Biochemist: How does an antibody grip a site that sets a cluster of aromatic rings beside a strongly acidic loop? The rings offer nonpolar surface, but carboxylates are costly to pull out of water. Our target is an SRPBCC domain-containing protein from Bacteroidota, and the binder is an Fv.

Target: MEKFKITVKLNCKAKDVFTGWLNSKTHSAFTGGAEAVTSVNEGGSFSAYDGYITGTNVEIFPHKRIIQKWRTTEFDESDKDSVLELLFTQKEDYTLMALSHTNIPDGQGEKYKKGWKDHYFTFMKKYFEKETV

Starting Fv: VH: EVQLVQSGAEVKKPGASVKVSCKASGYTFTVYYMHWVRQAPGQGLEWIGYINPDTGKTTYRRKFQGRVTMTADTSTSTVYMELSSLRSEDTAVYYCARQAPSFFRVTALLYWGQGTLVTVSS VL: DVQVTQSPSSLSASVGDRVTITCRSSQSLRRSRSKNDLSWYLHKPGKAPQLLIYEAKRRASGVPDRFSGSGSGTDFTLTISSLQPEDFATYYCQQYKELPLTFGQGTKVEIK

Modelled complex:
């Protein structure tokens, strides 16, 4: 099993990215418009990236932390779900989002690490960009 | 329903250029790479390259480098492929194809356009 | 470049026959323990190619159960368990593990 941790700086309040992660329309925007169906409840199911990603909410700590079981269509039927942990740290003018991804099937870790950057962080940064100052 | 609708057949002379369009519907255009694949008469399928419609970034097969240009127009959800300095061996049916969803950037080609015949003759 | 080579180039078969087409890759297409980046397409003249199998063994949505894929690493097989009249076509394997994407040369299946 593989794991990694990456961070991204987002020009927003922690509340906004936290809420957006659990909101279907906003989560969809975080992937450039791929379909998402989310839940705000612990134990609730979710899907994202037009069904490529599925999982369940494990623990939700308002505005601070989300823990999800997470898998893609690349997982084998016998693979256990990976674990995704998002930690939102409010700074003066921005939020740091730390993404820890563990229990990843062998051989898939580097692809998901790059995939989070290319398919989520890129669009999330665009979503939270302010008008030119 | 995902649909990819291509422009009509073209007849060109050697040395000319052709620009084929592919209009996408039924999904969010910018999310998926669009590939181009061709088949010359009596030949197999040949991959040409792809474009990321969100950024405009392209990757071309080496043999087409310098002759092919792919562009995307997000306002019309349309991808274009232009092939220049045409030769008789460029006679083929040209297909656009959208890949399946994946973080693995390149995946199987799931949805295909109907094809555009380009004929290059004197 | 990763090359994929199909065998046979063509075959003739009767309705109801079991048909097997092989694809060999010059490099391993294994992405993970159980995933291989190989797909199979059906192509009829005048029609768009149709994805049949992806990840070497997964049937695409709407594809009949008579189509199956198997193999791993460098050796892959498409099987049609009971050939139907609509199955006469050219079949292509394609690797998507590395760029450039490459197709096999094709296998023409003719119905007797």
């Amino acid at each position: 099993m593989e794991k990694f941790k990456i961070t991204v700086k987002l020009n927003c309040k922690a509340k906004d990215v936290f809420t957006g992660w659990l909101n279907s329309k906003t989560h969809s925007a975080f992937t450039g418009g791929a379909e998402a169906v989310t839940s705000v409840n612990e134990g609730g199911s979710f899907s994202a990236y037009d069904g490529y990603i599925t999982g369940t909410n494990v623990e939700i700590f308002p505005h601070k932390r989300i823990i999800q079981k997470w898998r893609t269509t690349e997982f084998d039927e016998s693979d256990k779900d990976s674990v995704l942990e998002l930690l939102f740290t409010q700074k003066e003018d921005y939020t740091l989002m730390a993404l820890s991804h563990t229990n990843i099937p062998d051989g898939q870790g580097e692809k998901y690490k790059k995939g989070w950057k290319d398919h989520y962080f890129t669009f999330m940064k665009k979503y939270f960009e302010k008008e030119t100052v | 329903e995902v649909q990819l609708v291509q422009s009509g057949a073209e007849v060109k002379k050697p040395g000319a250029s052709v620009k084929v369009s592919c209009k996408a519907s039924g999904y969010t255009f910018t999310v998926y790479y669009m590939h181009w694949v061709r088949q010359a008469p009596g030949q197999g399928l040949e991959w040409i390259g792809y474009i990321n419609p969100d950024t405009g970034k392209t990757t071309y097969r080496r043999k087409f480098q310098g002759r092919v240009t792919m562009t995307a127009d997000t306002s019309t959800s349309t991808v274009y492929m232009e092939l220049s300095s045409l030769r008789s061996e460029d006679t083929a049916v040209y297909y656009c194809a959208r890949q399946a969803p994946s973080f693995f950037r390149v995946t199987a080609l799931l949805y295909w356009g109907q094809g555009t015949l380009v004929t290059v003759s004197s | 470049d990763v090359q994929v080579t199909q065998s046979p180039s063509s075959l003739s078969a009767s309705v109801g026959d079991r048909v097997t087409i092989t694809c060999r890759s010059s490099q391993s297409l294994r992405r993970s323990r159980s995933k291989n980046d190989l797909s199979w397409y059906l192509h009829k003249p005048g029609k768009a190619p149709q994805l049949l199998i992806y990840e070497a063994k997964r049937r695409a949505s709407g594809v009949p159960d008579r189509f199956s894929g198997s193999g791993s690493g460098t050796d892959f097989t498409l099987t049609i368990s009971s050939l139907q009249p609509e199955d006469f076509a050219t079949y292509y394997c394609q690797q998507y593990k590395e760029l450039p994407l490459t197709f096999g040369q094709g296998t023409k299946v003719e119905i007797k």

Structural biologist: Every structure and binding change here is computed from predicted interfaces, not measured. I mark binder residues HC or LC, for heavy or light chain, and unmarked residues are the target's. Numbering runs sequentially along each chain.

Biochemist: HC Phe103 starts among Tyr49, Tyr52, Trp70, Trp116 and their neighbours, its backbone hydrogen-bonded to Tyr52. Does HC F103M enhance binding?

Structural biologist: Yes, predicted binding improves greatly, and this becomes the parent, the design we build on. Methionine touches less of the cluster, keeping Tyr49, Tyr52, Ile53, His119 and Tyr120, and its backbone bonds to His119 instead. HC Phe104 gains Tyr52 and Gly115, so the benefit may lie in how the loop settles.

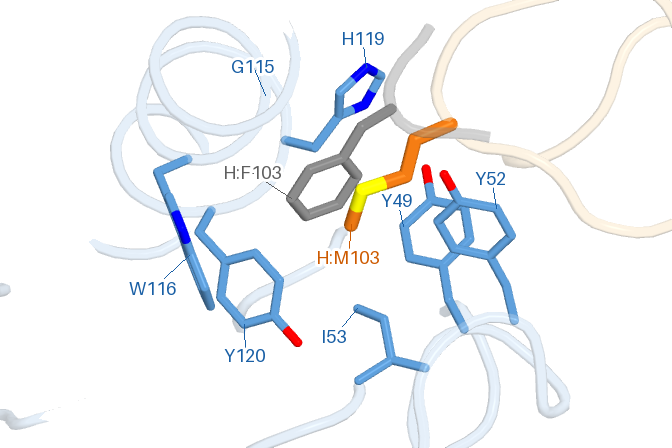
HC F103M, with the old side chain gray, the new one orange, and target residues including Tyr49, Tyr52 and His119 blue. These views use one predicted model apiece and draw its polar contacts as dashes; the discussion ignores those that don't recur across predictions.

Biochemist: HC Arg105 forms a salt bridge with Glu74. Suppose someone swaps in HC R105L. Is that an upgrade?

Structural biologist: No, a large predicted downgrade. Leucine rests against Lys114, and HC Phe104 loses Tyr52 and Gly115. Removing a positive partner for the acidic loop probably contributes.

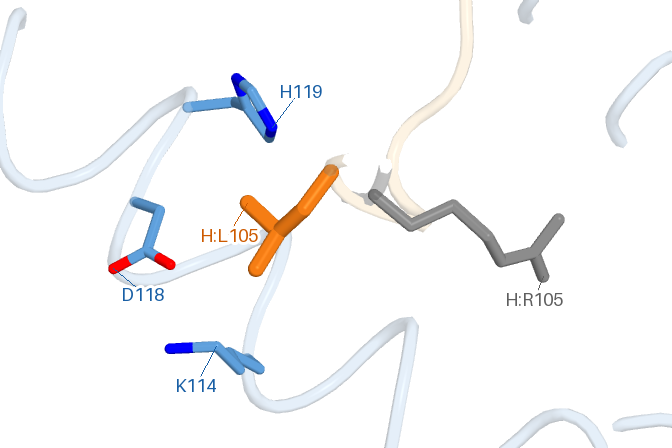
HC R105L near target Lys114, Asp118 and His119, with the old binder laid onto the new pose.

Biochemist: LC Lys35 touches Glu74 and hydrogen-bonds to the backbone of Thr73 and Phe75, while LC Glu55 grazes Thr73. Does LC K35Q/E55S bind more tightly than the parent?

Structural biologist: No, computed binding is much weaker. No reliable pose emerges, so I cannot describe new contacts or divide the blame from this design alone.

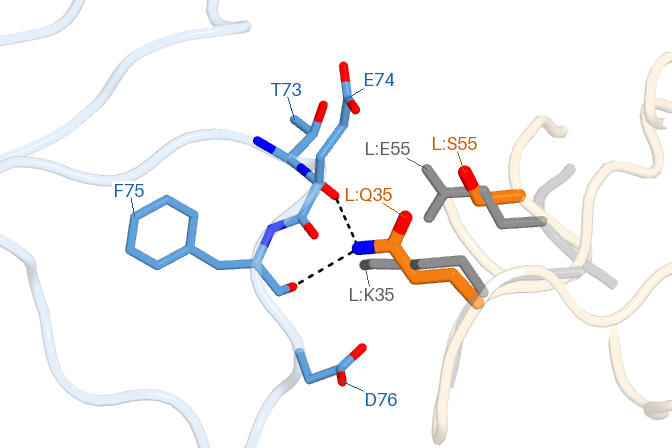
LC K35Q/E55S beside target Thr73, Glu74, Phe75 and Asp76.

Biochemist: LC Ser32 has no lasting contact with the target. Is LC S32N an upgrade?

Structural biologist: Yes, a predicted upgrade, and it joins HC Met103 in the parent. Asparagine hydrogen-bonds to the Glu74 backbone and lies against Asp76. Its longer polar side chain plausibly spans a gap that serine cannot.

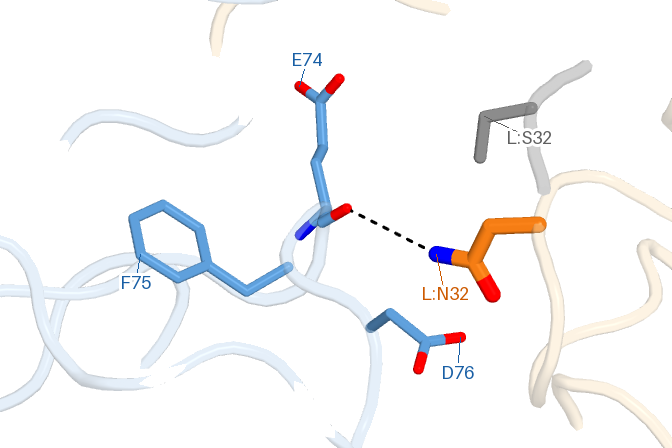
LC S32N beside target Glu74, Phe75 and Asp76.

Biochemist: HC Met103 now touches Tyr49, Tyr52 and His119, and HC Phe104 meets Tyr52, Lys111, Tyr112 and Gly115. Does HC M103I/F104R enhance binding?

Structural biologist: No, it sharply reduces predicted binding, and the pose is uncertain. Branched isoleucine may fit poorly, or arginine may be unwelcome near Lys111, but the effects are not separated.

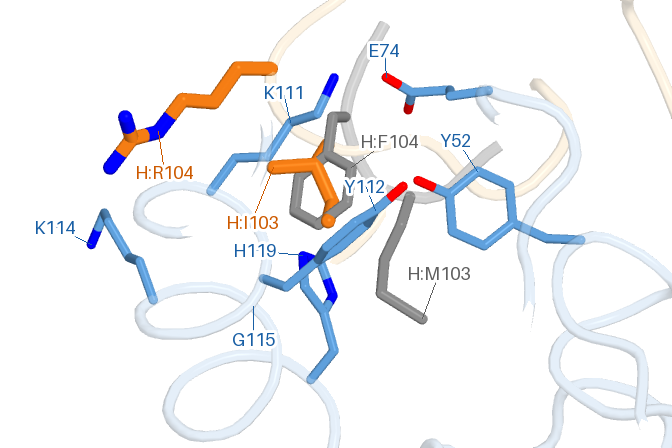
HC M103I/F104R among target Tyr52, Lys111, Tyr112 and His119.

Biochemist: HC Tyr32 leans on Tyr49 and Asp50, hydrogen-bonding to the latter. Would swapping in HC Y32H be an upgrade?

Structural biologist: No, more of a wash in the predictions, so the parent stays. Histidine gives up Tyr49 but keeps the bond to Asp50, which may be the main job here.

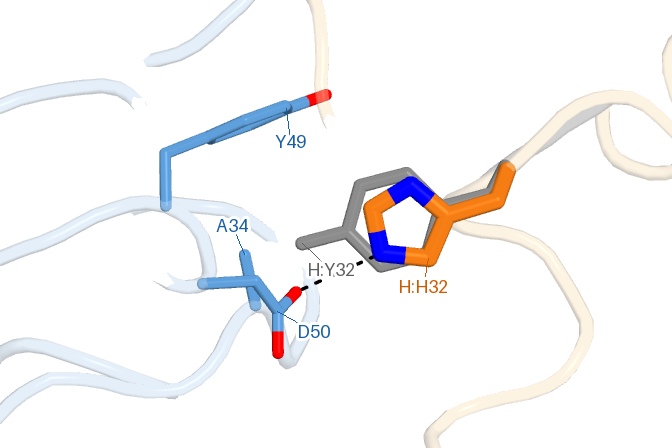
HC Y32H near target Ala34, Tyr49 and Asp50.

Biochemist: HC Phe104 lies against Tyr52 and the helix bearing Tyr112, while LC Arg33 touches Asp76 and bonds to it through its own backbone. Does HC F104L/LC R33K bind more tightly?

Structural biologist: No, modelled binding is far weaker. Leucine keeps Lys111 and Tyr112 but trades Tyr52 and Gly115 for Glu74, and lysine scarcely reaches Asp76. Either the smaller nonpolar surface or the looser hold on the acidic loop could be responsible.

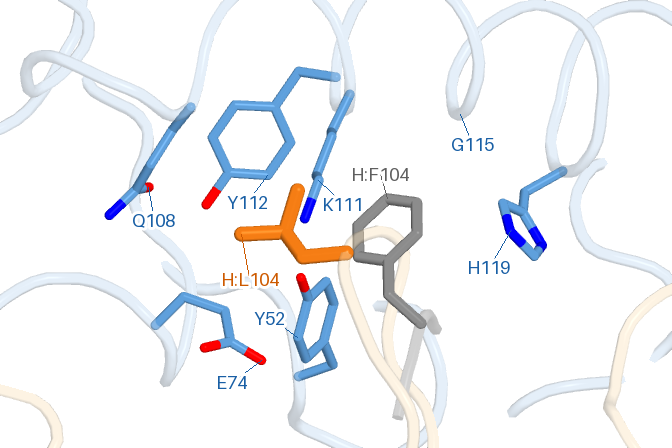
HC F104L among target Tyr52, Glu74, Lys111 and Tyr112.

Biochemist: HC Val31 nestles against Gly33, Ala34 and Tyr49. Is HC V31N/F104A, which also removes that ring from the helix, an upgrade?

Structural biologist: No, a steep computed downgrade, with no dependable pose. Both mutations remove nonpolar surface, a plausible cost that I cannot assign to either alone.

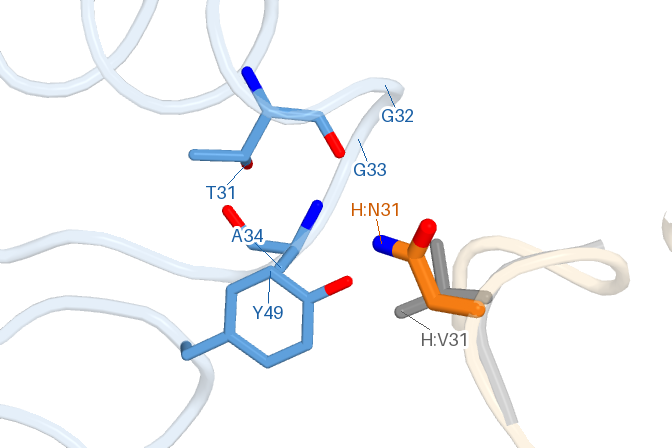
HC V31N near target Gly33, Ala34 and Tyr49, with the variant laid onto the earlier design's pose.

Biochemist: Back to HC Met103, against Tyr49, Tyr52 and His119. Does HC M103W enhance binding?

Structural biologist: No, predicted binding is about the same, and methionine stays. Tryptophan adds Ile53, Trp70, Tyr112, Gly115, Trp116 and Tyr120, and its backbone bonds to Tyr52 rather than His119. However, HC Ser102 and HC Phe104 both lose Tyr52, perhaps offsetting the fuller packing.

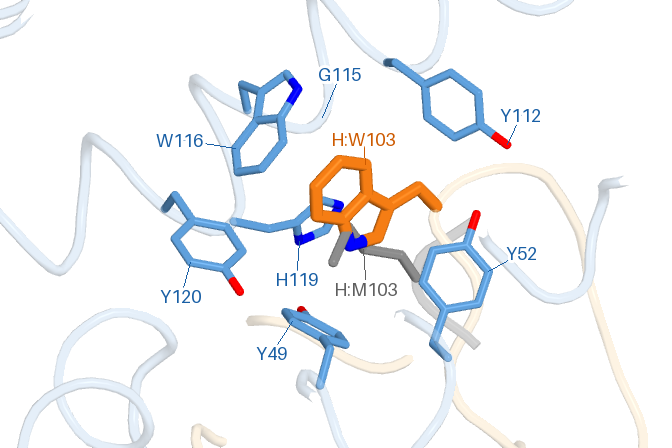
HC M103W among target Tyr49, Tyr52, Trp116 and Tyr120.

Biochemist: HC Phe29 makes no consistent target contact. Suppose we take HC F29L. Would that be an upgrade?

Structural biologist: No, a predicted downgrade. Leucine makes none either, but HC Thr28 shifts from Gly33 to Gly32, and HC Val31 loses Ala34. The phenylalanine probably supports the loop that positions those neighbours.

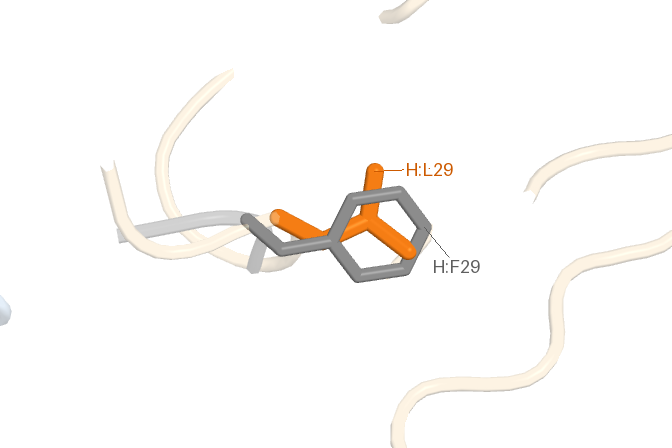
HC F29L, with the old binder laid onto the new pose and no target residue close enough to draw.

Biochemist: HC Thr28 itself sits against Gly33 and hydrogen-bonds to its backbone. Does HC T28H bind more tightly than the parent?

Structural biologist: No, binding is expected to be much weaker. Histidine touches Gly32 without that hydrogen bond, and HC Val31 again loses Ala34. A compact hydroxyl-bearing side chain seems better suited to approaching this glycine backbone.

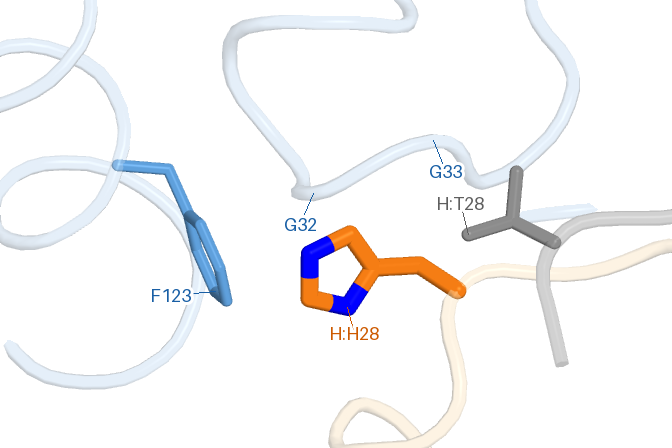
HC T28H near target Gly32, Gly33 and Phe123.

Biochemist: HC Thr30 only brushes Gly32, and LC Arg33 holds Asp76. Is HC T30A/LC R33K an upgrade?

Structural biologist: No, a large downgrade in predicted binding. Alanine has no stable contact, lysine keeps only the backbone bond to Asp76, and HC Thr28 loses its bond to Gly33. Both designs containing LC R33K fare badly, which casts suspicion on it, though neither isolates it.

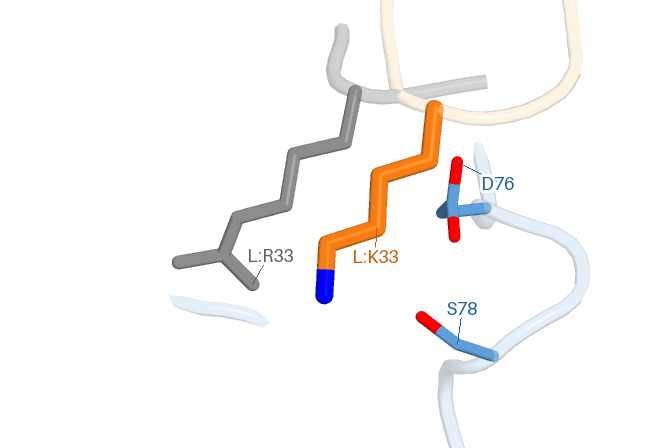
LC R33K beside target Asp76 and Ser78.

Biochemist: LC Glu55 makes only glancing contact with Thr73. Does LC E55N enhance binding?

Structural biologist: No, it greatly reduces computed binding. Asparagine grazes Thr73 too, so the direct contact does not explain it. Nearby, LC Lys57 loses its salt bridge to Glu77, and LC Ser34 stops packing against that residue. The glutamate may help organize those neighbours.

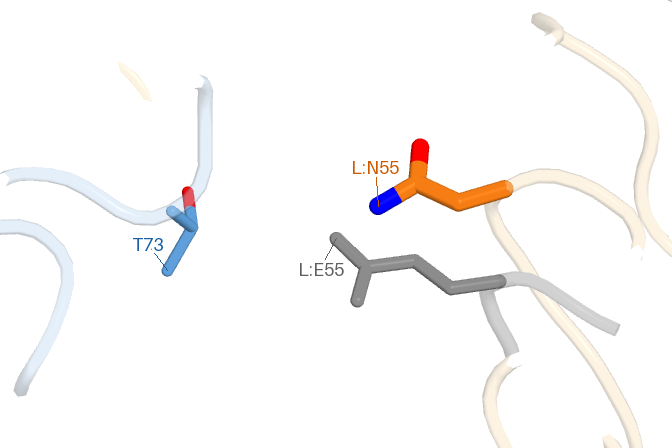
LC E55N beside target Thr73.

Biochemist: LC Ser34 hydrogen-bonds to Asp76 through both backbone and side chain, and also to the Glu77 backbone. Would putting in LC S34G be an upgrade?

Structural biologist: No, a severe predicted downgrade, with no trustworthy pose to inspect. Glycine lacks the hydroxyl and makes a backbone more flexible, and either could undo that network.

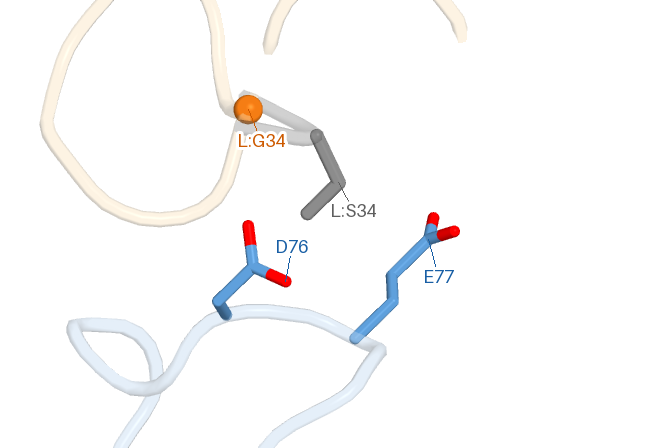
LC S34G near target Asp76 and Glu77, with the variant laid onto the earlier design's pose.

Biochemist: The parent still has HC Tyr32 on Tyr49 and Asp50, and HC Met103 on Tyr49, Tyr52 and His119. Does HC Y32H/M103W bind more tightly?

Structural biologist: Yes, it is predicted to bind more tightly, and both mutations enter the parent. Histidine bonds to Asp50 while tryptophan spreads across the aromatic cluster. Each is neutral alone, so the gain belongs to the pair. Perhaps a smaller ring near Tyr49 helps accommodate tryptophan, but the contacts do not settle that.

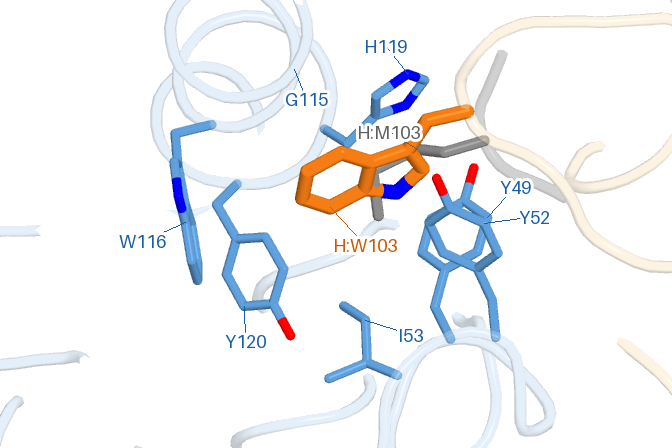
HC M103W among target Tyr49, Tyr52, Ile53, Trp116 and His119.

Biochemist: LC Lys35 still bonds to the backbone of Thr73 and Phe75. Is LC K35L an upgrade?

Structural biologist: No, more of a sidegrade as modelled, so lysine stays. Leucine rests on Asp76, while LC Arg58 takes over the backbone bonds, which probably compensates. This tolerance, with the LC E55N result, hints that losing the glutamate hurts LC K35Q/E55S.

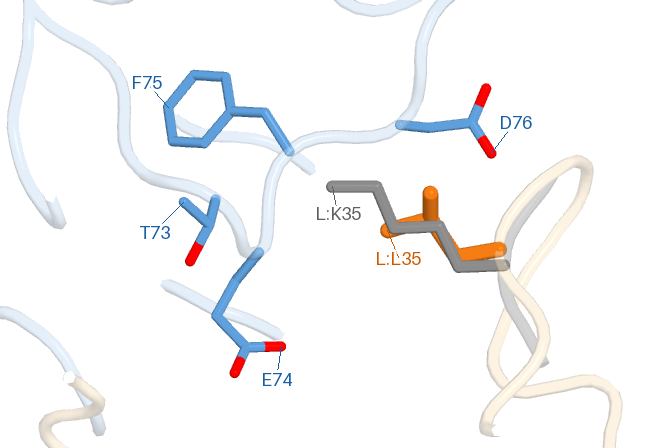
LC K35L beside target Thr73, Glu74, Phe75 and Asp76.

Biochemist: HC His32 touches Asp50 and hydrogen-bonds to it. Does HC H32F enhance binding?

Structural biologist: No, it reduces predicted binding. Phenylalanine contacts Tyr49 and Asp50 but cannot donate the hydrogen bond that histidine and tyrosine both supply. A new salt bridge from HC Arg98 to Asp50 apparently does not make up for it.

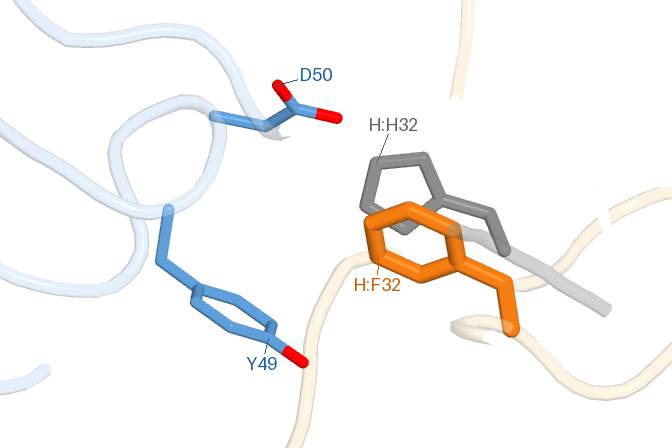
HC H32F beside target Tyr49 and Asp50.

Biochemist: Which design ranks highest overall?

Structural biologist: The one carrying HC Y32H/F103W and LC S32N relative to the start. Its predicted binding is far better than the starting design's, and its interface is modelled with confidence.

Final Fv: VH: EVQLVQSGAEVKKPGASVKVSCKASGYTFTVHYMHWVRQAPGQGLEWIGYINPDTGKTTYRRKFQGRVTMTADTSTSTVYMELSSLRSEDTAVYYCARQAPSWFRVTALLYWGQGTLVTVSS VL: DVQVTQSPSSLSASVGDRVTITCRSSQSLRRNRSKNDLSWYLHKPGKAPQLLIYEAKRRASGVPDRFSGSGSGTDFTLTISSLQPEDFATYYCQQYKELPLTFGQGTKVEIK

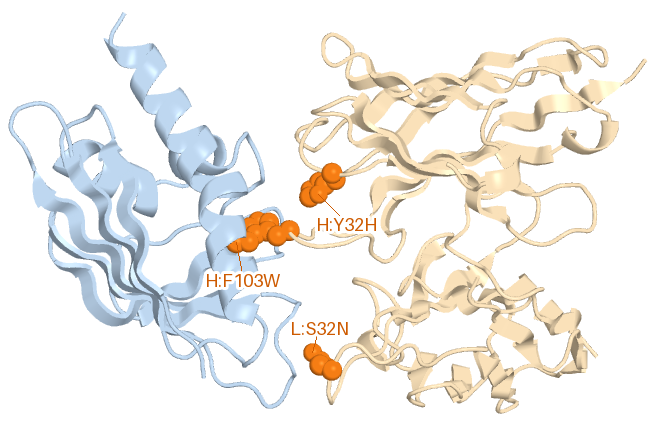
The whole final complex, with the target pale blue, the binder pale orange, and side chains that differ from the start as orange spheres.

Biochemist: So what does this target want from a binder?

Structural biologist: The predictions favor nonpolar packing at the aromatic cluster, with well-placed hydrogen bonds around it. HC 103 takes methionine or tryptophan, and does best as tryptophan paired with HC His32, which bonds to Asp50. Beside it, HC Phe104 covers Lys111 and Tyr112. Every design replacing that ring fares badly, though always with another mutation present. At the glycine loop, the preference is for small, polar HC Thr28.

Along the acidic loop, they favor positive charge and hydrogen bonding: HC Arg105 and LC Arg31 by Glu74, LC Asn32 reaching its backbone, LC Ser34 on Asp76 and Glu77, LC Arg33 by Asp79, and LC Lys57 by Glu77. LC 35 tolerates leucine. They argue against removing the hydrogen-bonding group at HC 32 or LC 34, putting leucine at HC 105, or treating HC Phe29 and LC Glu55 as expendable because they hardly meet the target.